# Substitutions in a minibinder against EutM

The target was the ethanolamine utilization protein EutM from Halanaerobium.

Target sequence: MANQSVGLIEVRGLVSAVHVVDAMVKAAGVKHLSTKKDLGGGLVTIVVEGDVGSVKAAVDAGKNSVSGRAEVFCAEIIPRPHPGLTKYLK

Starting minibinder sequence: SDEELEEAVRRLVRLLASGKKPEAKDYELAARLLAKNPEKREKFFESLRKIAPAEAAILRIIVRSL

Modelled complex:
Amino acid sequence: MANQSVGLIEVRGLVSAVHVVDAMVKAAGVKHLSTKKDLGGGLVTIVVEGDVGSVKAAVDAGKNSVSGRAEVFCAEIIPRPHPGLTKYLK
Amino acid sequence: SDEELEEAVRRLVRLLASGKKPEAKDYELAARLLAKNPEKREKFFESLRKIAPAEAAILRIIVRSL
């Protein structure tokens, strides 16, 4: 079924991104799909999926894990991403 | 060209503002044009992030894939 939600957190730096992933997967039953590094900017995007409640909890935990230490550029939930985009999220 | 990039961007923004979900091809067209215009990428992403942060992150991911 293509009713999974996707959570995105974008932070600067791979160290912060690792903390974010750890916090997200410990906080809720989400699947870590990918970690996407920006080639030129140092931004790292963490992509997780799960039901909407789990994704919301994971996104909240992830952004809180670096609160006050790193800037969060994106912390968003996409309830039903377009199926044609899933190849980019893995 | 700058005109093509701006038109692709306007189309993406119009779709989002009208409540429609852009198709993968709409994102892909904008991504290809951004890849050809690297000096305009950050301005565009910063502007888009203000109105559609998740979609801006997706677009950045697609540009990286090209």
């Amino acid at each position: 079924m293509a009713n999974q939600s996707v959570g995105l957190i974008e932070v600067r730096g791979l160290v912060s991104a690792v903390h974010v992933v750890d916090a997200m997967v410990k906080a809720a039953g989400v699947k870590h799909l990918s970690t996407k590094k920006d080639l030129g900017g140092g931004l790292v995007t963490i992509v997780v999926e799960g039901d909407v409640g789990s994704v919301k909890a994971a996104v909240d935990a992830g952004k809180n894990s670096v609160s006050g230490r790193a800037e969060v550029f994106c912390a968003e939930i996409i309830p039903r991403p377009h199926p044609g985009l899933t190849k980019y999220l893995k | 060209s700058d005109e093509e990039l701006e038109e692709a961007v306007r189309r993406l923004v119009r779709l989002l503002a009208s409540g429609k979900k852009p198709e993968a091809k709409d994102y892909e067209l904008a991504a290809r044009l951004l890849a050809k215009n690297p000096e305009k990428r950050e301005k565009f992403f910063e502007s888009l992030r203000k109105i559609a942060p998740a979609e801006a992150a997706i677009l950045r991911i697609i540009v990286r894939s090209l």

All structures and binding effects described here were computed, and none was measured.

## Round 1: K21E

K21E reversed the charge of a binder loop residue that had formed a hydrogen bond to the backbone of target R80. The substitution was predicted to be neutral, and the starting design remained the incumbent. E21 lacked that bond and only grazed target H82, which suggested that the bond contributed little.

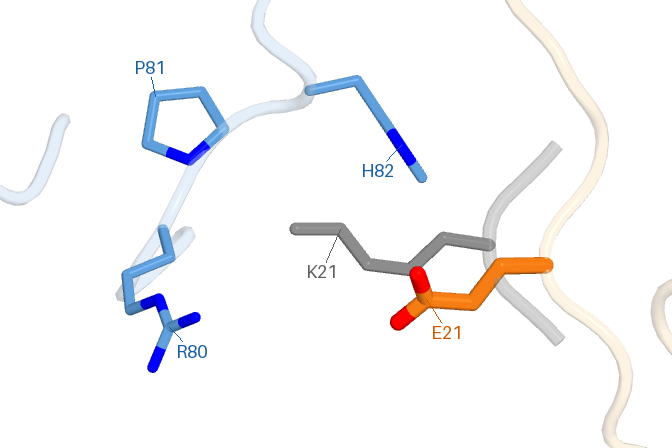
K21E is shown near target R80, P81 and H82, with the old side chain in gray, the new one in orange and target residues in blue. The close-ups each come from a single predicted structure, whose polar contacts are dashed; only those that persist from model to model count as bonds in the text.

## Round 2: P53D

Binder P53, in helix 4, rested against target E76 and was replaced with aspartate. The prediction was that this would be harmful, so it was not kept. The binder could no longer be placed reliably on the target. Putting a carboxylate next to E76 probably caused repulsion, and losing the rigid proline ring may also have mattered.

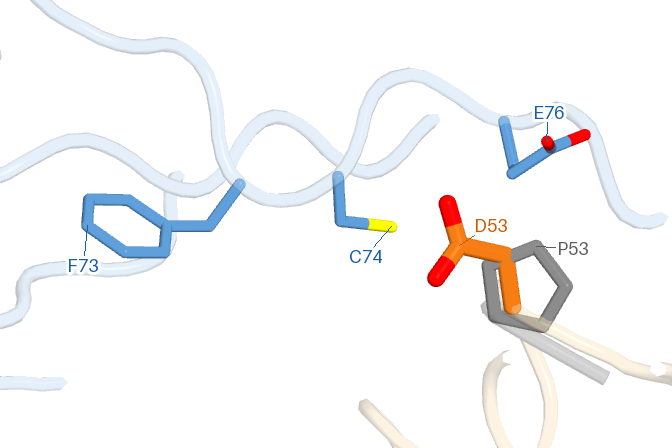
P53D is shown with target F73, C74 and E76.

## Round 3: E23P

E23P put proline at a binder loop position that had made only marginal contact with target H82. It was predicted to be helpful, and the variant became the incumbent.

P23 touched H82 just as lightly. Elsewhere, binder K21 lost its hydrogen bond to target R80, and binder E42 no longer sat close to the like-charged target D38. Relief of that repulsion, or a stiffer loop leading into helix 2, could have accounted for the gain.

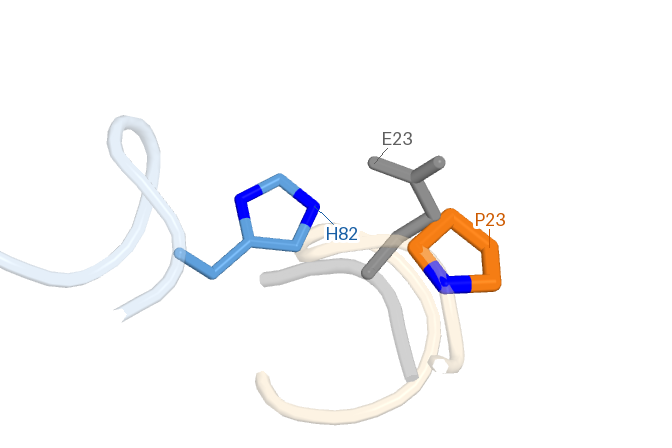
E23P is shown beside target H82.

## Round 4: P22V and R49L

Two binder residues changed together: P22V in the loop, where proline had brushed target H82, and R49L in helix 3, where arginine had lightly touched target F73. The pair was predicted to be very harmful and was discarded.

No dependable binding arrangement emerged, and the weak original contacts did not explain so large an effect. Valine may have loosened the loop, or leucine may have lacked the reach of arginine, but neither substitution was tested alone.

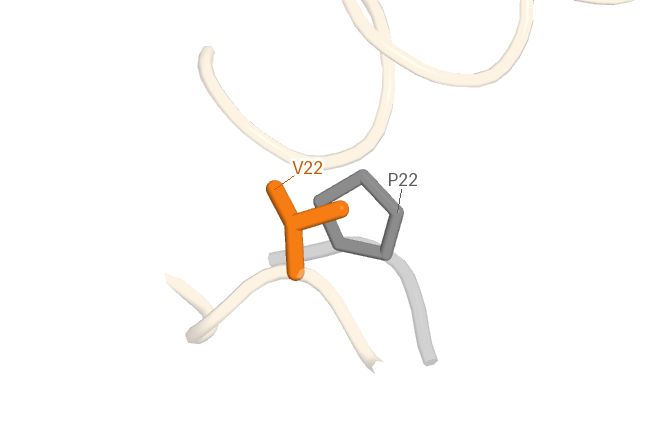
P22V is shown, with no target residue close enough to be drawn.

## Round 5: Y27L

In binder helix 2, Y27 lay against the helical target residue L85. Its replacement with leucine was predicted to be harmful, leaving the incumbent in place. L27 only skimmed target L85 and H82. Although still hydrophobic, it was probably too short to cover the surface that the aromatic ring had reached.

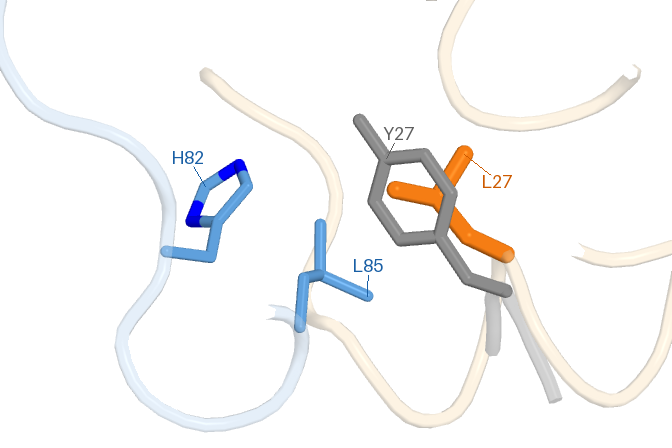
Y27L is shown with target H82 and L85.

## Round 6: A57R

A57R introduced a long, charged side chain into binder helix 4, where alanine had contacted C74 on a target strand. A strongly harmful effect was predicted, and the substitution was dropped. The modelled complex had no well-defined orientation. Although the acidic target E10 was nearby, the space between the helix and the target's sheet was probably too tight for arginine.

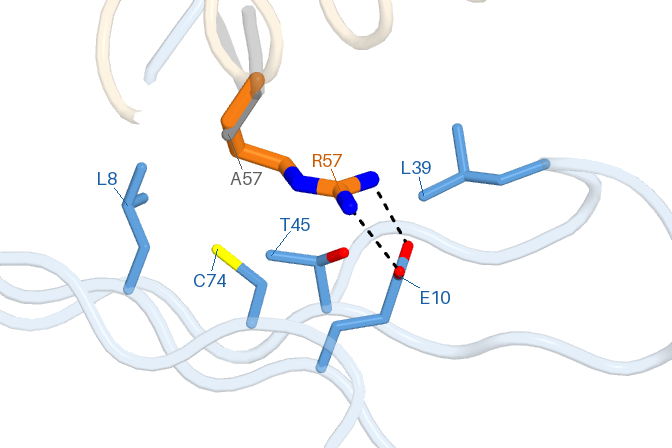
A57R is shown among target L8, E10, L39, T45 and C74.

## Round 7: R64N

Binder R64, near the end of helix 4, formed a salt bridge with target E10, donated a hydrogen bond to target T45 and leaned against target D38. Shortening it to asparagine was predicted to be helpful, and R64N joined E23P in the incumbent.

N64 retained only the D38 contact. Binder R60 gained a contact with target L43, while binder K21 lost one with target H82. Because R60 could also pair with E10, the second arginine may have been redundant, and its removal may have let R60 settle against the sheet.

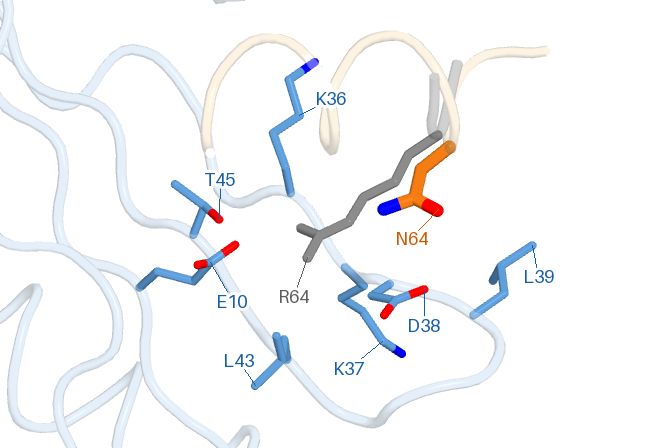
R64N is shown with target E10, K36, K37, D38, L39, L43 and T45.

## Round 8: A35K and A57S

This round combined A35K, at a position in binder helix 2 with no persistent target contact, and A57S, at the helix 4 position touching target C74. Together they were predicted to be helpful, and both were carried forward.

K35 stayed clear of the target, whereas S57 kept the C74 contact and added a hydrogen bond to target E10. Binder R60 gave up a salt bridge with target D38 and gained contact with target L39, and binder K21 again touched target H82. A small hydroxyl plausibly suited a space that had not accepted arginine, but the gain could not be assigned to either substitution alone.

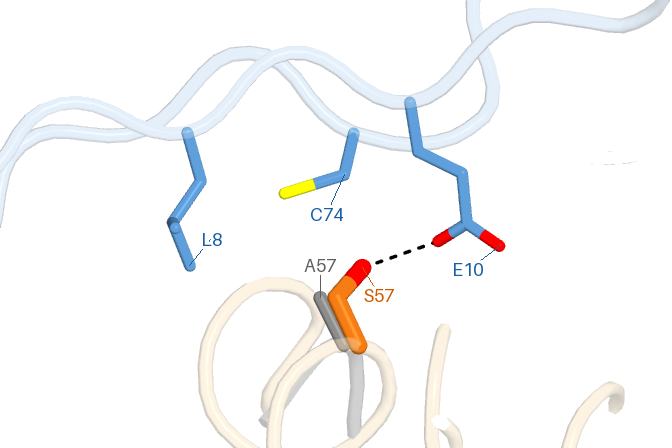
A57S is shown with target L8, E10 and C74.

## Round 9: R60Q

R60Q removed the charge from a residue in binder helix 4 that formed a salt bridge with target E10 and lay along target L39 and L43. The change was predicted to be severely harmful and was rejected.

Q60 made only faint contact with E10. Binder R49, S57 and I58 lost their contacts with target F73, C74 and L8, respectively, although I58 gained one with target I78. Arginine seemed to anchor the helix by supplying both a charge for E10 and a long aliphatic stem for the leucines.

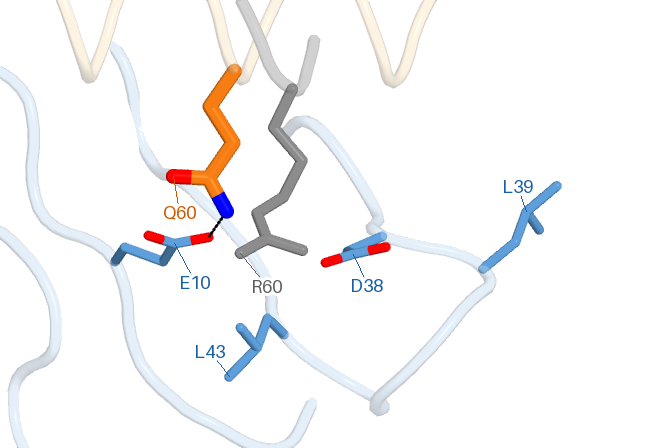
R60Q is shown with target E10, D38, L39 and L43.

## Round 10: K21E and K25E

Two binder lysines became glutamates. In the incumbent, K21 formed a hydrogen bond to the backbone of target R80 and contacted target H82, while K25 in helix 2 had no lasting target contact. The combination was predicted to be harmful and was not retained. E21 kept the H82 contact but not the hydrogen bond, and E25 remained off the interface. This round alone could not separate their effects.

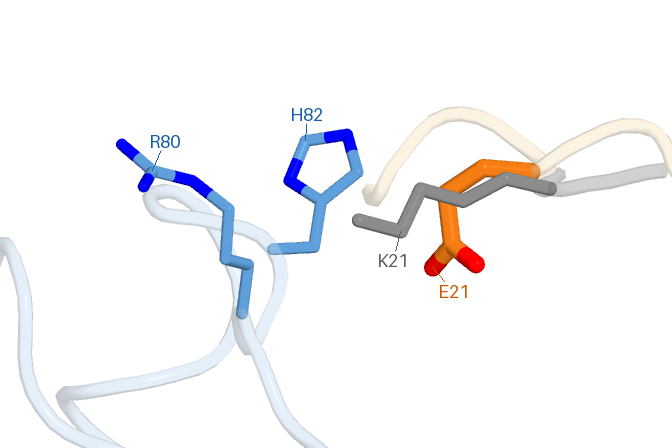
K21E is shown with target R80 and H82.

## Round 11: K21E

K21E was next made alone, again replacing the binder lysine that engaged target R80 and H82. This time it was predicted to be harmless but no improvement, so the incumbent stood. E21 lay against H82 and formed a hydrogen bond to it, possibly offsetting the lost bond to R80. As in round 1, the position tolerated either charge.

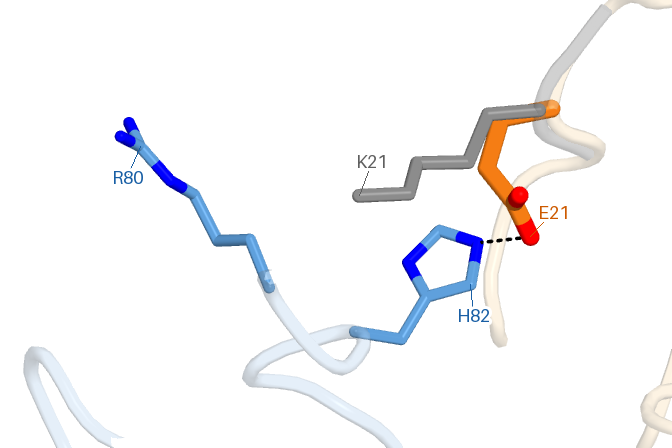
K21E is shown beside target R80 and H82.

## Round 12: K25E

The other substitution, K25E, was also made alone, at a helix 2 position where the binder did not consistently touch the target. The predicted effect was harmful, and lysine was kept.

E25 found no partner on the target, and binder K21 lost its contact with target H82. K25E was therefore the likely source of the loss in round 10. The cause may have been indirect, such as an altered charge balance around the neighbouring binder loop.

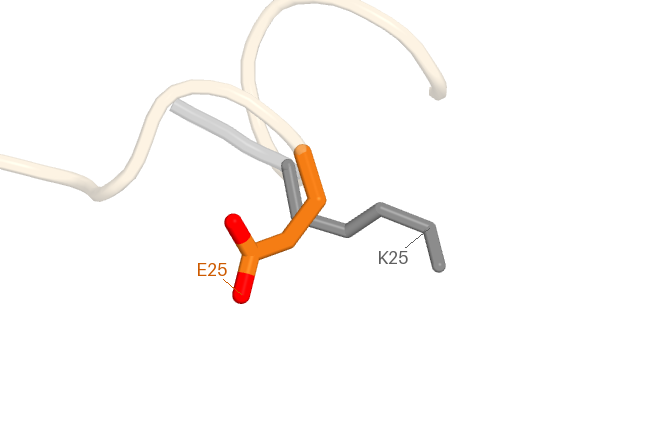
K25E is shown, with no target residue near enough to appear.

## Round 13: K21E and S47E

K21E, at the binder position contacting target R80 and H82, was paired with S47E in helix 3, where serine had no regular target contact. The pair was predicted to be neutral and was not adopted. E21 still touched H82 without bonding to R80, and E47 did not engage the target, consistent with tolerance at both positions.

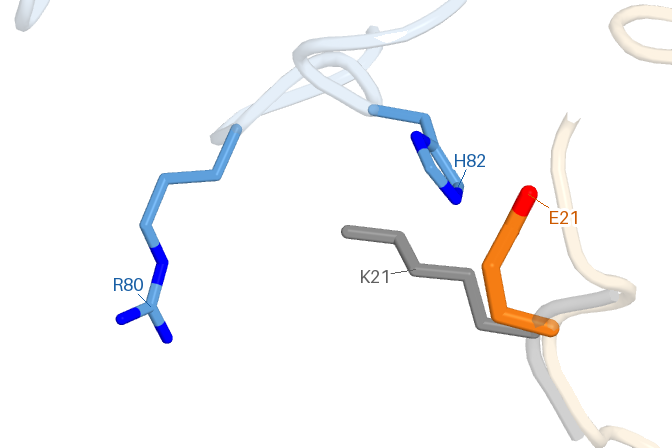
K21E is shown near target R80 and H82.

## Round 14: S18E

S18E added a negative charge to binder helix 1, at a residue with no sustained target contact. The prediction indicated a harmless change with no benefit, and the incumbent was unchanged. E18 also stayed away from the target, which probably explained the lack of effect.

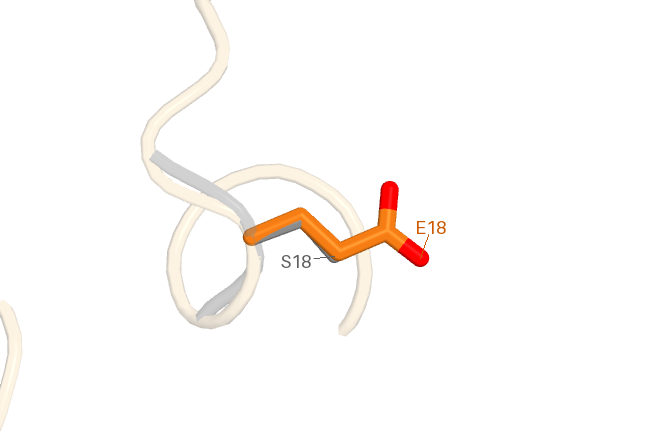
S18E is shown, with no target residue within drawing range.

## Round 15: E55D

Binder E55 lay in helix 4 but made no stable contact with the target. Shortening it to aspartate was predicted to be harmful, so glutamate stayed.

D55 made no such contact either, yet the interface shifted. Binder I58 and R60 lost contact with target L8 and L39, respectively, and binder N64 lost a hydrogen bond to the backbone of target K37. Binder E42 again approached the like-charged target D38. Two interactions appeared, a hydrogen bond from the binder P22 backbone to target H82 and a salt bridge from binder R60 to target D38, but they evidently did not compensate. Aspartate favors helices less than glutamate does and may have disturbed the main binding helix.

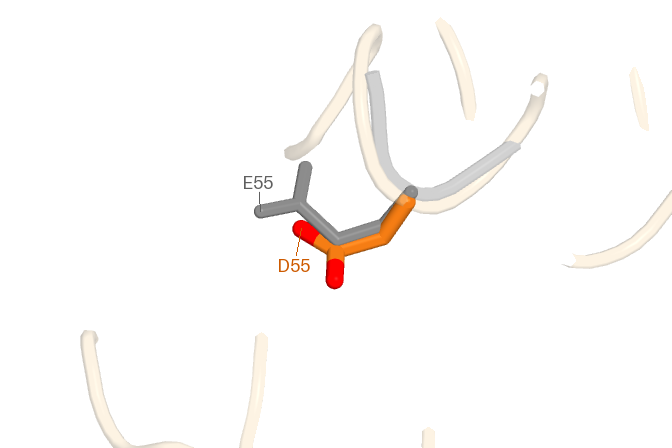
E55D is shown, with no target residue close enough to include.

## Round 16: E7R

E7R reversed a charge in binder helix 1, at a position lacking any steady interaction with the target. It was predicted to be harmful and was set aside. R7 likewise did not engage the target, and binder K21 lost its contact with target H82. The contacts offered no clear explanation for the outcome.

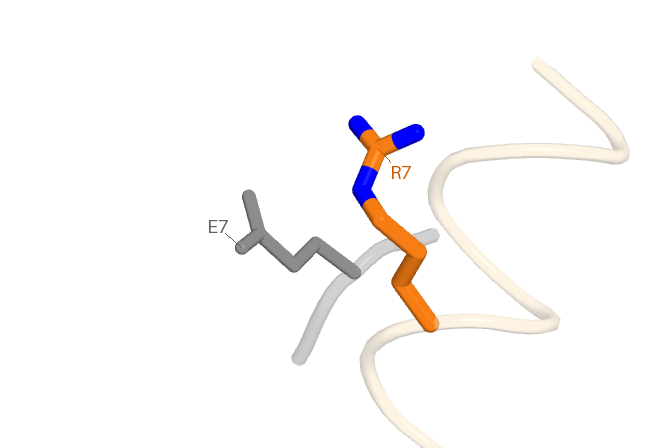
E7R is shown, with no target residue close enough to be drawn.

## The final design

The best design was the incumbent from round 8, carrying E23P, A35K, A57S and R64N. It was predicted to be far better than the starting design, and its interface was modelled with confidence.

Final sequence: SDEELEEAVRRLVRLLASGKKPPAKDYELAARLLKKNPEKREKFFESLRKIAPAEASILRIIVNSL

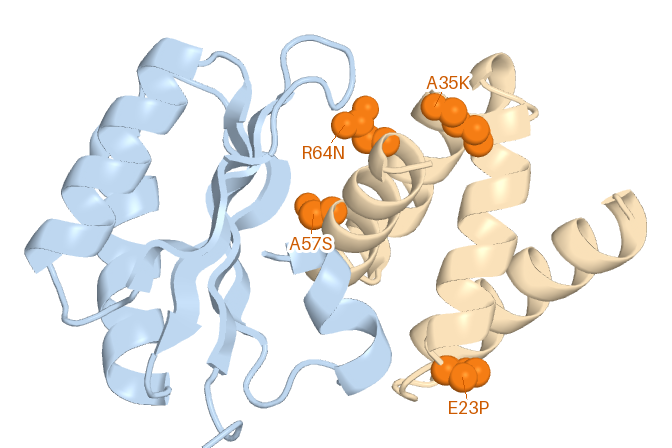
The final complex is shown with the target in pale blue, the binder in pale orange and the side chains that differ from the start as orange spheres.

## What the predictions favored against EutM

Binder helix 4 carried most of the modelled interface. The predictions favored arginine at position 60, pairing with target E10 and covering L39 and L43. They favored a small side chain at 57, where serine reached target E10 and C74, and preferred asparagine to arginine at 64, beside target K37 and L39. Proline was preferred to aspartate at 53, against target E76. Nonpolar binder residues completed this face, although they were not varied: A54 met target E76 and I78, I58 met target L8, I61 met target K36, T45 and Y88, and I62 also met Y88.

Binder helix 2 engaged the target's C-terminal helix, with tyrosine favored over leucine at 27 against target L85. Binder A24 lay against target G84 and L85, and binder E28 bonded to target K87 and Y88, though neither was tested. In the preceding binder loop, proline was favored at 23, while 21 accepted lysine or glutamate.

The predictions argued against bulk at binder position 57, an acid facing target E76, glutamine in place of binder R60, and the combination of P22V with R49L, whose arginine touched target F73. They also disfavored K25E, E55D and E7R, so binder positions without direct target contact could not be assumed free to change.